Mutating a minibinder against a bacterial MIP18 family-like protein

The target was a bacterial MIP18 family-like domain-containing protein.

Target sequence: MDENKPIILNRDCDAILIPVGTPLNLSEGTAVLVTQALGGSYTVNVNGNLARIDAKNADALGFDVENSTVTDTKKEITGDGTVNEQSVWDQLKTCYDPEIPINIVELGLIYQCDITPLGADGNQIDITMTLTSPGCGMGDYLADDIRSKILALPNVAKVNVDVTFEPPWSYDMMSEAAKLETGMF

Starting binder sequence: SRRSARIYSELMFMLRNGFFRGDERILEDARREFYRNEDRMDEEYRDRFLFLFEIYYHLHERR

This is the structural model for those sequences.
Amino acid sequence: MDENKPIILNRDCDAILIPVGTPLNLSEGTAVLVTQALGGSYTVNVNGNLARIDAKNADALGFDVENSTVTDTKKEITGDGTVNEQSVWDQLKTCYDPEIPINIVELGLIYQCDITPLGADGNQIDITMTLTSPGCGMGDYLADDIRSKILALPNVAKVNVDVTFEPPWSYDMMSEAAKLETGMF
Amino acid sequence: SRRSARIYSELMFMLRNGFFRGDERILEDARREFYRNEDRMDEEYRDRFLFLFEIYYHLHERR
Repeated sequence: MDENKPIILNRDCDAILIPVGTPLNLSEGTAVLVTQALGGSYTVNVNGNLARIDAKNADALGFDVENSTVTDTKKEITGDGTVNEQSVWDQLKTCYDPEIPINIVELGLIYQCDITPLGADGNQIDITMTLTSPGCGMGDYLADDIRSKILALPNVAKVNVDVTFEPPWSYDMMSEAAKLETGMF
Repeated sequence: SRRSARIYSELMFMLRNGFFRGDERILEDARREFYRNEDRMDEEYRDRFLFLFEIYYHLHERR
């Protein structure tokens, strides 16, 4: 990770203000400081504001871009046509809260994960989740991150992510390991 | 308020930067700056910062 060196954007790229979730466009030539690189996305400081740059725009920072786009026509069914549930949870563990550097599974943000066979067309994944604060505007970003990662799994045809605050999140929902690491007994 | 949000944003930048660099002095600077400004912050922002500070501080100590 960069050692506190500013990076000059080599092209325009979209970003999202943290924590409000407001979209913004960062111009080529803008100096930014990378403060976190978790889950494939980047948090940068720009003019005293924190913003998130998605993995698909990592090249604007001069980093490698992973193949993040799911090929619409490449969703062929493999194996016995099922979805490995552990693979779904493994992908969820690569998604991070925009303010807390702990993955959303350890934070207890995933209330429900259902896999529904669609016959020959693959499987539908339905995820119900929450946010650590109702005032956080990053819900759509996080839901999209989840959708992208799970849709890339074999035999997944459709992913629905629903954000709810019933029940509201509390730190008691964190895993025991996360509680221990954060001092949230 | 816009003032509270601005102060909160600056404090969170300090906190995250200190955590990213692994520099406890910067974490402590963020805490001191919070107390210097807390009377200018809405309760919601004060509570959120203190909550996040505890998380970042403990994560730092366990590295």

Every structure and every verdict on binding below came from prediction, and none was measured.

Trial 1 made the mutations F20->L/E54->N/L59->Y and gave a poorer predicted binder than the starting sequence, which remained the working design. On the binder's first helix, F20 had rested against target M1 and T35. On its third helix, E54 had only grazed the target, while L59 had lain against target P101, E181 and T182. The variant could not be placed reliably, so what the new side chains did was unknown.

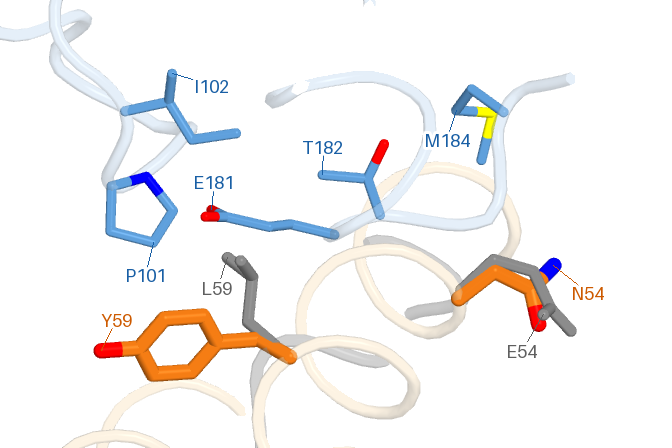
Binder mutations L59->Y and E54->N, laid onto the earlier pose near target P101, E181, T182 and M184, with old side chains gray, new ones orange and target residues blue. Here and below, any dashes link polar atoms that lie close in one sampled model; the description keeps to bonds found in a majority of the models.

Trial 2, A5->M/F13->Y on the first helix, came out about level by the score and was not kept. Neither alanine nor methionine at position 5 held a steady contact. Binder F13 had touched target L33, T35 and N45, whereas tyrosine kept only N45, and binder R16 stopped packing against target E99. Those contacts apparently mattered little here.

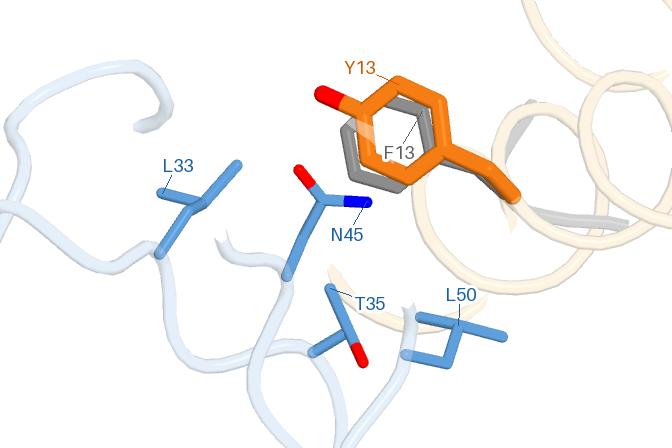
Binder mutation F13->Y beside target L33, T35, N45 and L50.

With R16->N/F51->Y/L59->R, trial 3 was far less likely to bind, by the model. Binder R16, on the first helix, had hydrogen-bonded to the backbone of target P98 and E99, and F51, on the third, had sat among target I100, W169 and M184. No dependable pose emerged. Shortening the arginine or adding polarity at either hydrophobic position could have been responsible.

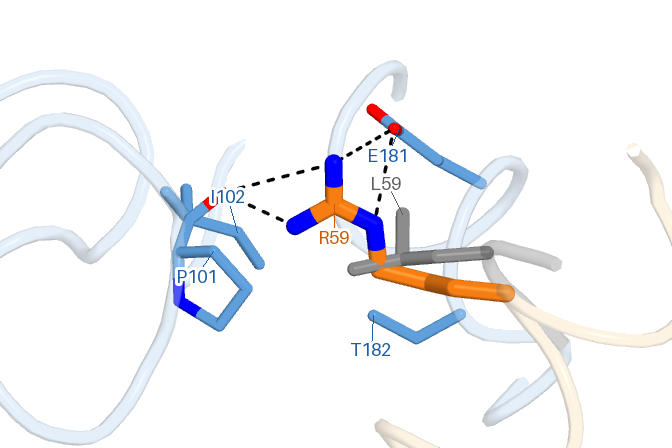
Binder mutation L59->R with target P101, I102, E181 and T182.

Trial 4 introduced F20->Y/F51->V/L52->Y and was far inferior by the score. The binding mode became uncertain, leaving only the old contacts as a guide. Binder L52, on the third helix, had fitted against target E99 and I100, where a tyrosine may have been too bulky, though the effects of the other mutations could not be separated out.

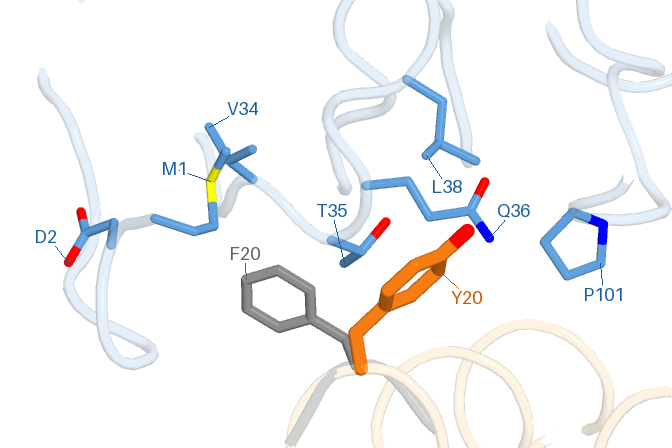
Binder mutation F20->Y, laid onto the earlier pose near target M1, V34, T35 and Q36.

In trial 5, F19->L/F20->W/R48->H produced a poorer predicted binder. The tryptophan spread over target M1 and V34 through A37 and hydrogen-bonded to the V34 backbone. Next to it, however, L19 barely reached target P101, which F19 had covered. On the third helix, H48 kept a hydrogen bond to target E99 but lacked the arginine's salt bridge to it and its bond to target T132. Binder R16 also let go of E99. These losses may have outweighed the larger ring's gains.

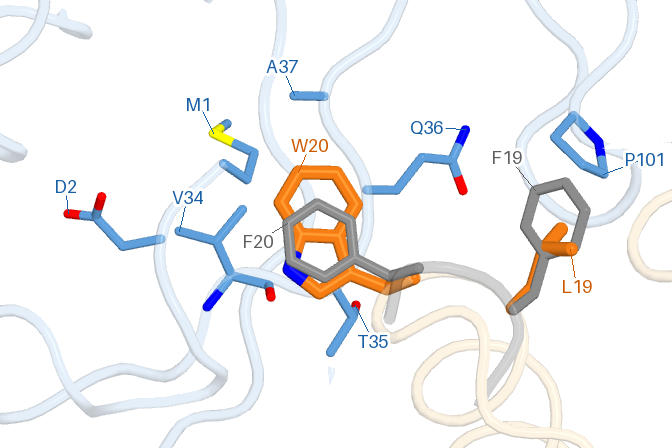
Binder mutations F20->W and F19->L with target M1, V34, T35, Q36, A37 and P101.

Trial 6, M12->L/F20->Y/H58->N, was superior by the score and became the working design. On the first helix, M12 had held no steady contact, but leucine settled against target L50 and E99. Binder Y20 kept target T35, exchanged M1 for E3 and Q36, and hydrogen-bonded to Q36. On the third helix, N58 preserved the histidine's bond to the backbone of target T182. Both the added packing and the new hydrogen bond were plausible contributors, and Y20 now looked unlikely to explain trial 4 on its own.

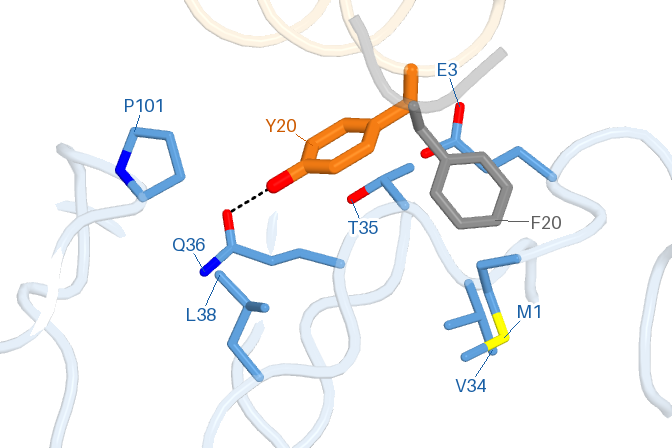
Binder mutation F20->Y with target M1, E3, T35 and Q36.

Trial 7 added S9->V/L12->I to that design, making it a much poorer predicted binder. The binder adopted a different pose. Position 9, which had brushed target I18 and L50, now met L107 and W169, and position 12 left target L50 and E99 for I100. Valine and isoleucine both branch close to the backbone, which may have suited this face of the first helix badly.

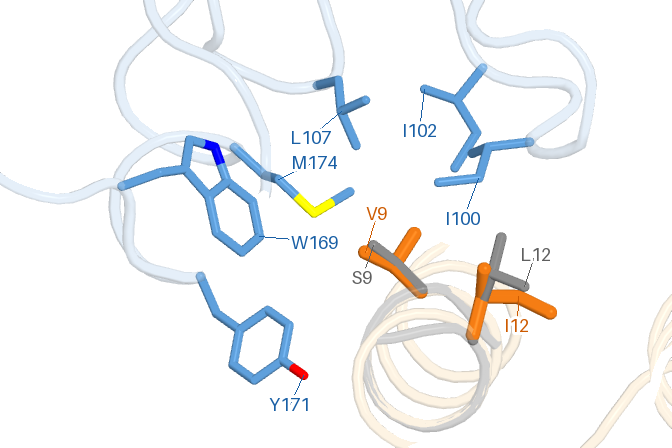
Binder mutations S9->V and L12->I near target I100, L107 and W169, with the old binder laid onto the new pose.

The mutations of trial 8, Y8->F/Y20->H/N58->R, left the design less likely to bind, by the model. Each removed a hydrogen bond: from position 8 on the first helix to target E99, from position 20 to target Q36, and from position 58 to the backbone of target T182. Some packing survived at each site. New bonds from binder S9 to the target I18 backbone and from binder R16 to target T43 apparently did not compensate.

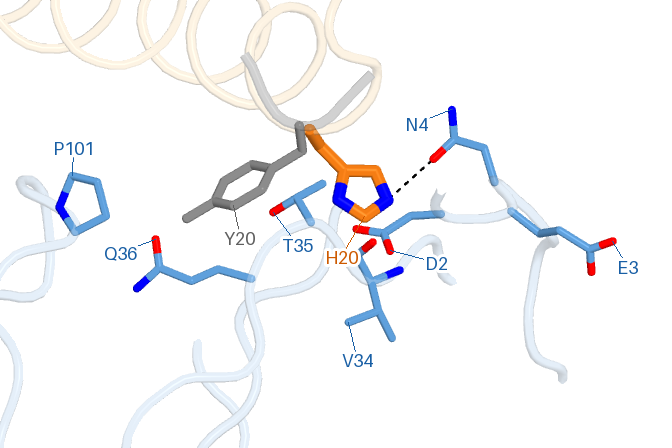
Binder mutation Y20->H with target E3, V34, T35 and Q36.

Trial 9 combined Y20->H/I55->P/N58->R and proved far inferior by the score. Binder I55 had lain against target I100 and T182, and the variant had no trustworthy placement. Proline lacks the backbone NH that a helix needs, so it probably disturbed the third helix, although the accompanying mutations had also been part of the setback in trial 8.

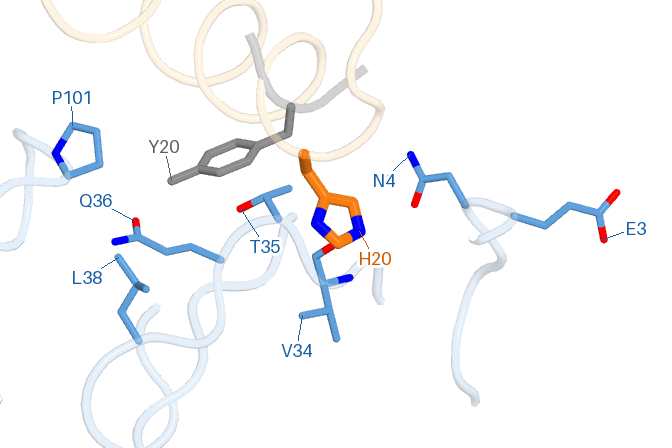
Binder mutation Y20->H near target E3, N4, T35 and Q36.

In trial 10, Y20->F/L59->V/R62->Q gave a much poorer predicted binder. The complex was too uncertain to read new contacts from. Phenylalanine lacked the hydroxyl for bonding to target Q36, and the shorter side chains near the end of the third helix may have fallen short of target P101, E181 and T182, the patch that binder L59 and R62 had covered between them.

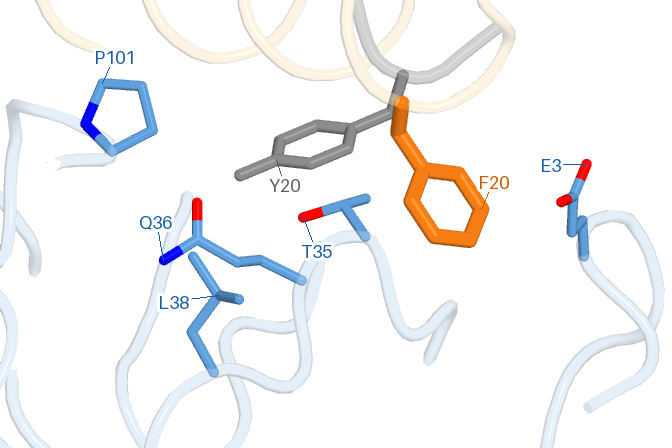
Binder mutation Y20->F with target E3, T35, Q36 and L38.

Trial 11, F51->I/L52->Y/E54->D, was far less likely to bind, by the model. The original third-helix residues had together contacted target E99, I100, W169, Y171 and M184, and their replacements yielded no reliable pose. As in trial 4, tyrosine at position 52 accompanied a large decline, which suggested crowding without isolating it as the cause.

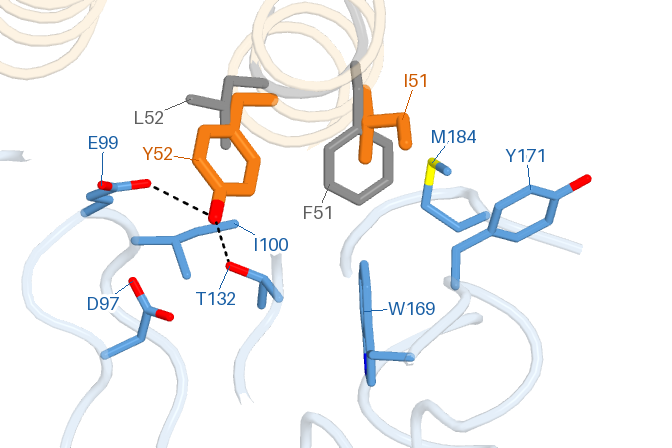
Binder mutations L52->Y and F51->I with target E99, I100, W169, Y171 and M184.

Trial 12 brought in R48->F/L52->I/E54->R, and this better predicted binder became the working design. Position 48 gave up its salt bridge to target E99 and hydrogen bond to T132, and its new ring lay along target T132, S133 and P134. Binder I52 kept the leucine's contacts with target E99 and I100, and R54 still touched target M184. On the first helix, L12 gained target P19 and F13 gained G48 and N49, while binder R16 lost its bond to the E99 backbone and Y20 its packing against Q36. No single mutation could be credited.

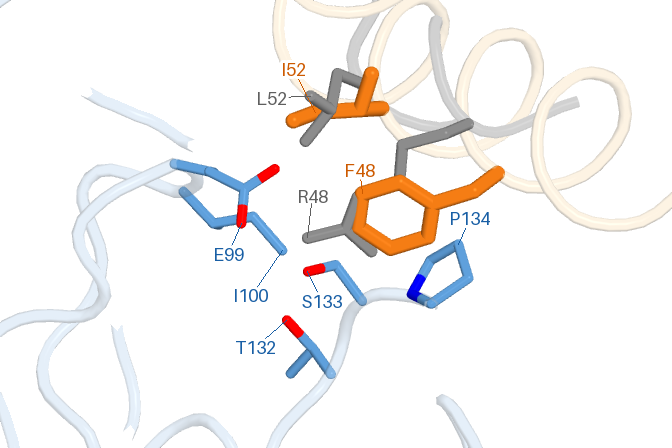
Binder mutations R48->F and L52->I with target E99, I100, T132, S133 and P134.

With A5->M/F51->I, trial 13 was superior by the score, and both mutations passed into the working design. Binder M5 now reached target V20, a contact it had not made in trial 2. Binder I51 kept only target Y171, giving up I100, W169 and M184, while R62 gained a hydrogen bond to the backbone of target E181. The thinner contacts at position 51 did not explain the improvement, but isoleucine was evidently tolerated there in this background.

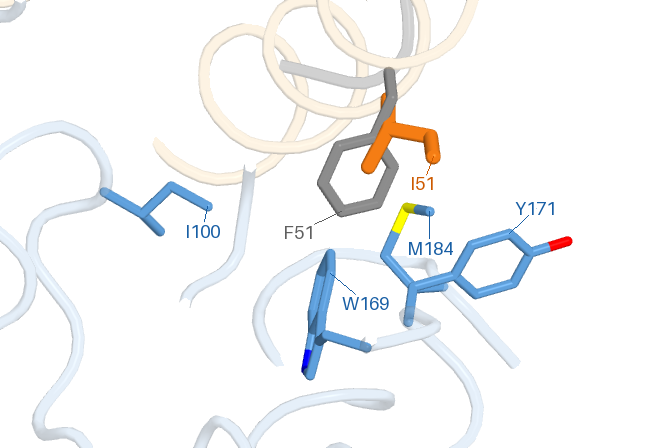
Binder mutation F51->I with target I100, W169, Y171 and M184.

Trial 14, N17->S/I51->N, yielded a much poorer predicted binder. On the first helix, S17 hydrogen-bonded to target N45, which the asparagine had only skimmed. Binder N51 touched target Y171 and M184, and I55 also reached Y171. Elsewhere, binder Y8 and S9 lost packing against target E99 and P19 respectively, and R16 lost its bond to the target P98 backbone. Those losses, or the cost of stripping water from an amide in a hydrophobic patch, may have driven the decline.

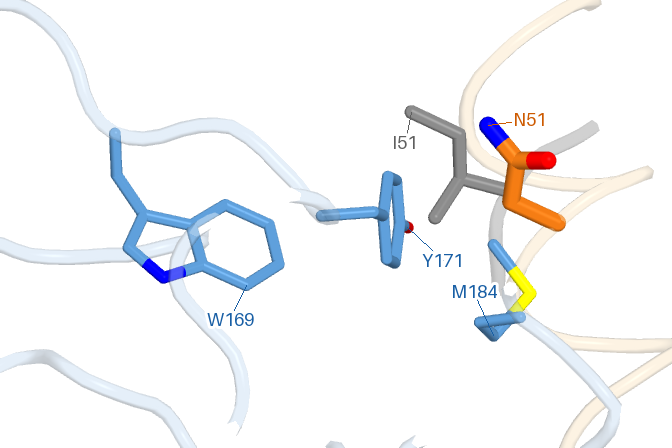
Binder mutation I51->N with target W169, Y171 and M184.

After R16->Q/F48->R/I52->L, trial 15 was about as likely to bind, by the model, and the working design stood. Binder Q16 retained the bond to the target P98 backbone but not the contacts with Q36 and L50. Binder R48 recovered its salt bridge to target E99 and bond to T132, and L52 touched only target I100. First-helix packing was gained in places and lost in others. Reverting positions 48 and 52 at no net cost suggested that each had more than one workable option.

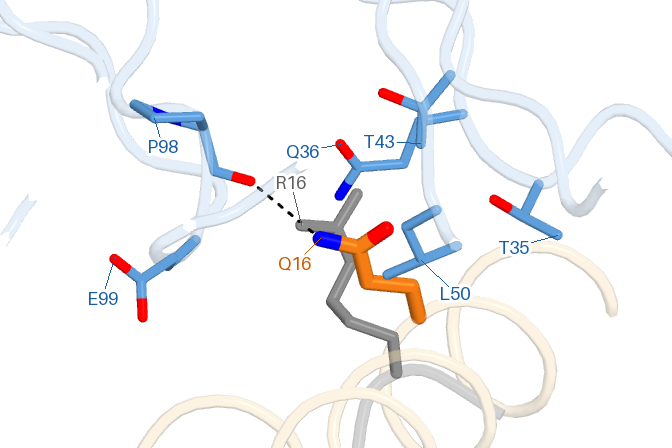
Binder mutation R16->Q with target Q36, L50, P98 and E99.

Trial 16 paired R16->Q/E44->H and was essentially unchanged by the score, so it was not carried forward. Binder Q16 again bonded to the target P98 backbone, this time keeping L50 while losing Q36. On the third helix, H44 lay against target P134 as the glutamate had, and L59 slipped off target P101. The backbone bond thus seemed more important at position 16 than the positive charge.

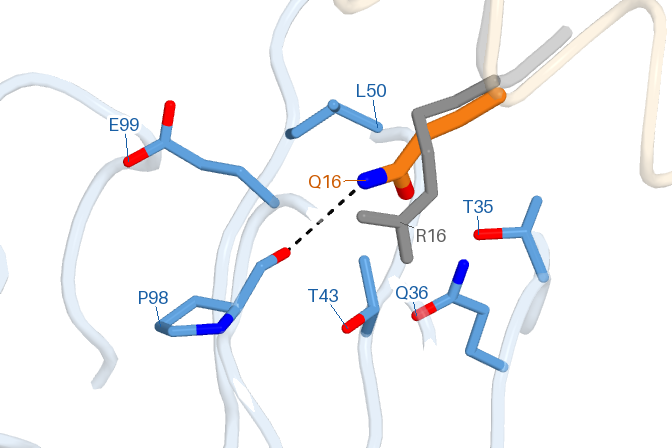
Binder mutation R16->Q near target Q36, T43, L50 and P98.

The best design overall came from trial 13. It carried A5->M/M12->L/F20->Y/R48->F/F51->I/L52->I/E54->R/H58->N and was a far better predicted binder than the start, with a confidently modelled interface.

Final binder sequence: SRRSMRIYSELLFMLRNGFYRGDERILEDARREFYRNEDRMDEEYRDFFLIIFRIYYNLHERR

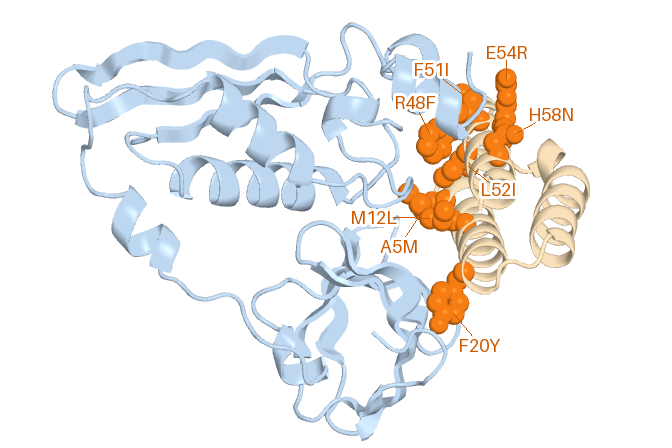
The whole final complex, with the target pale blue, the binder pale orange and side chains that differ from the start as orange spheres.

The predictions favored a binder whose first and third helices closed around the target loop from P98 to P101. On the first helix, that meant methionine at 5 reaching target V20, tyrosine at 8 bonding to target E99, leucine at 12 against target P19 and L50, and an aromatic ring at 13 near target N45. Position 16 took arginine or glutamine to reach the target P98 backbone, and the best designs had tyrosine at 20 beside target T35.

On the third helix, they favored phenylalanine or arginine at 48 near target T132, isoleucine or phenylalanine at 51 by target Y171, and leucine or isoleucine at 52 against target I100. Binder I55 and L59 supplied further hydrophobic packing, while R54, Y56, N58 and R62 bonded to the target backbone at G183, E99, T182 and E181 respectively.

The designs they most disfavored included those with proline at 55, tyrosine at 52, asparagine at 51, or valine at 9 together with isoleucine at 12. Every variant that replaced binder L59 also fared worse. Since mutations always came in groups, each of these preferences remained an inference from combinations.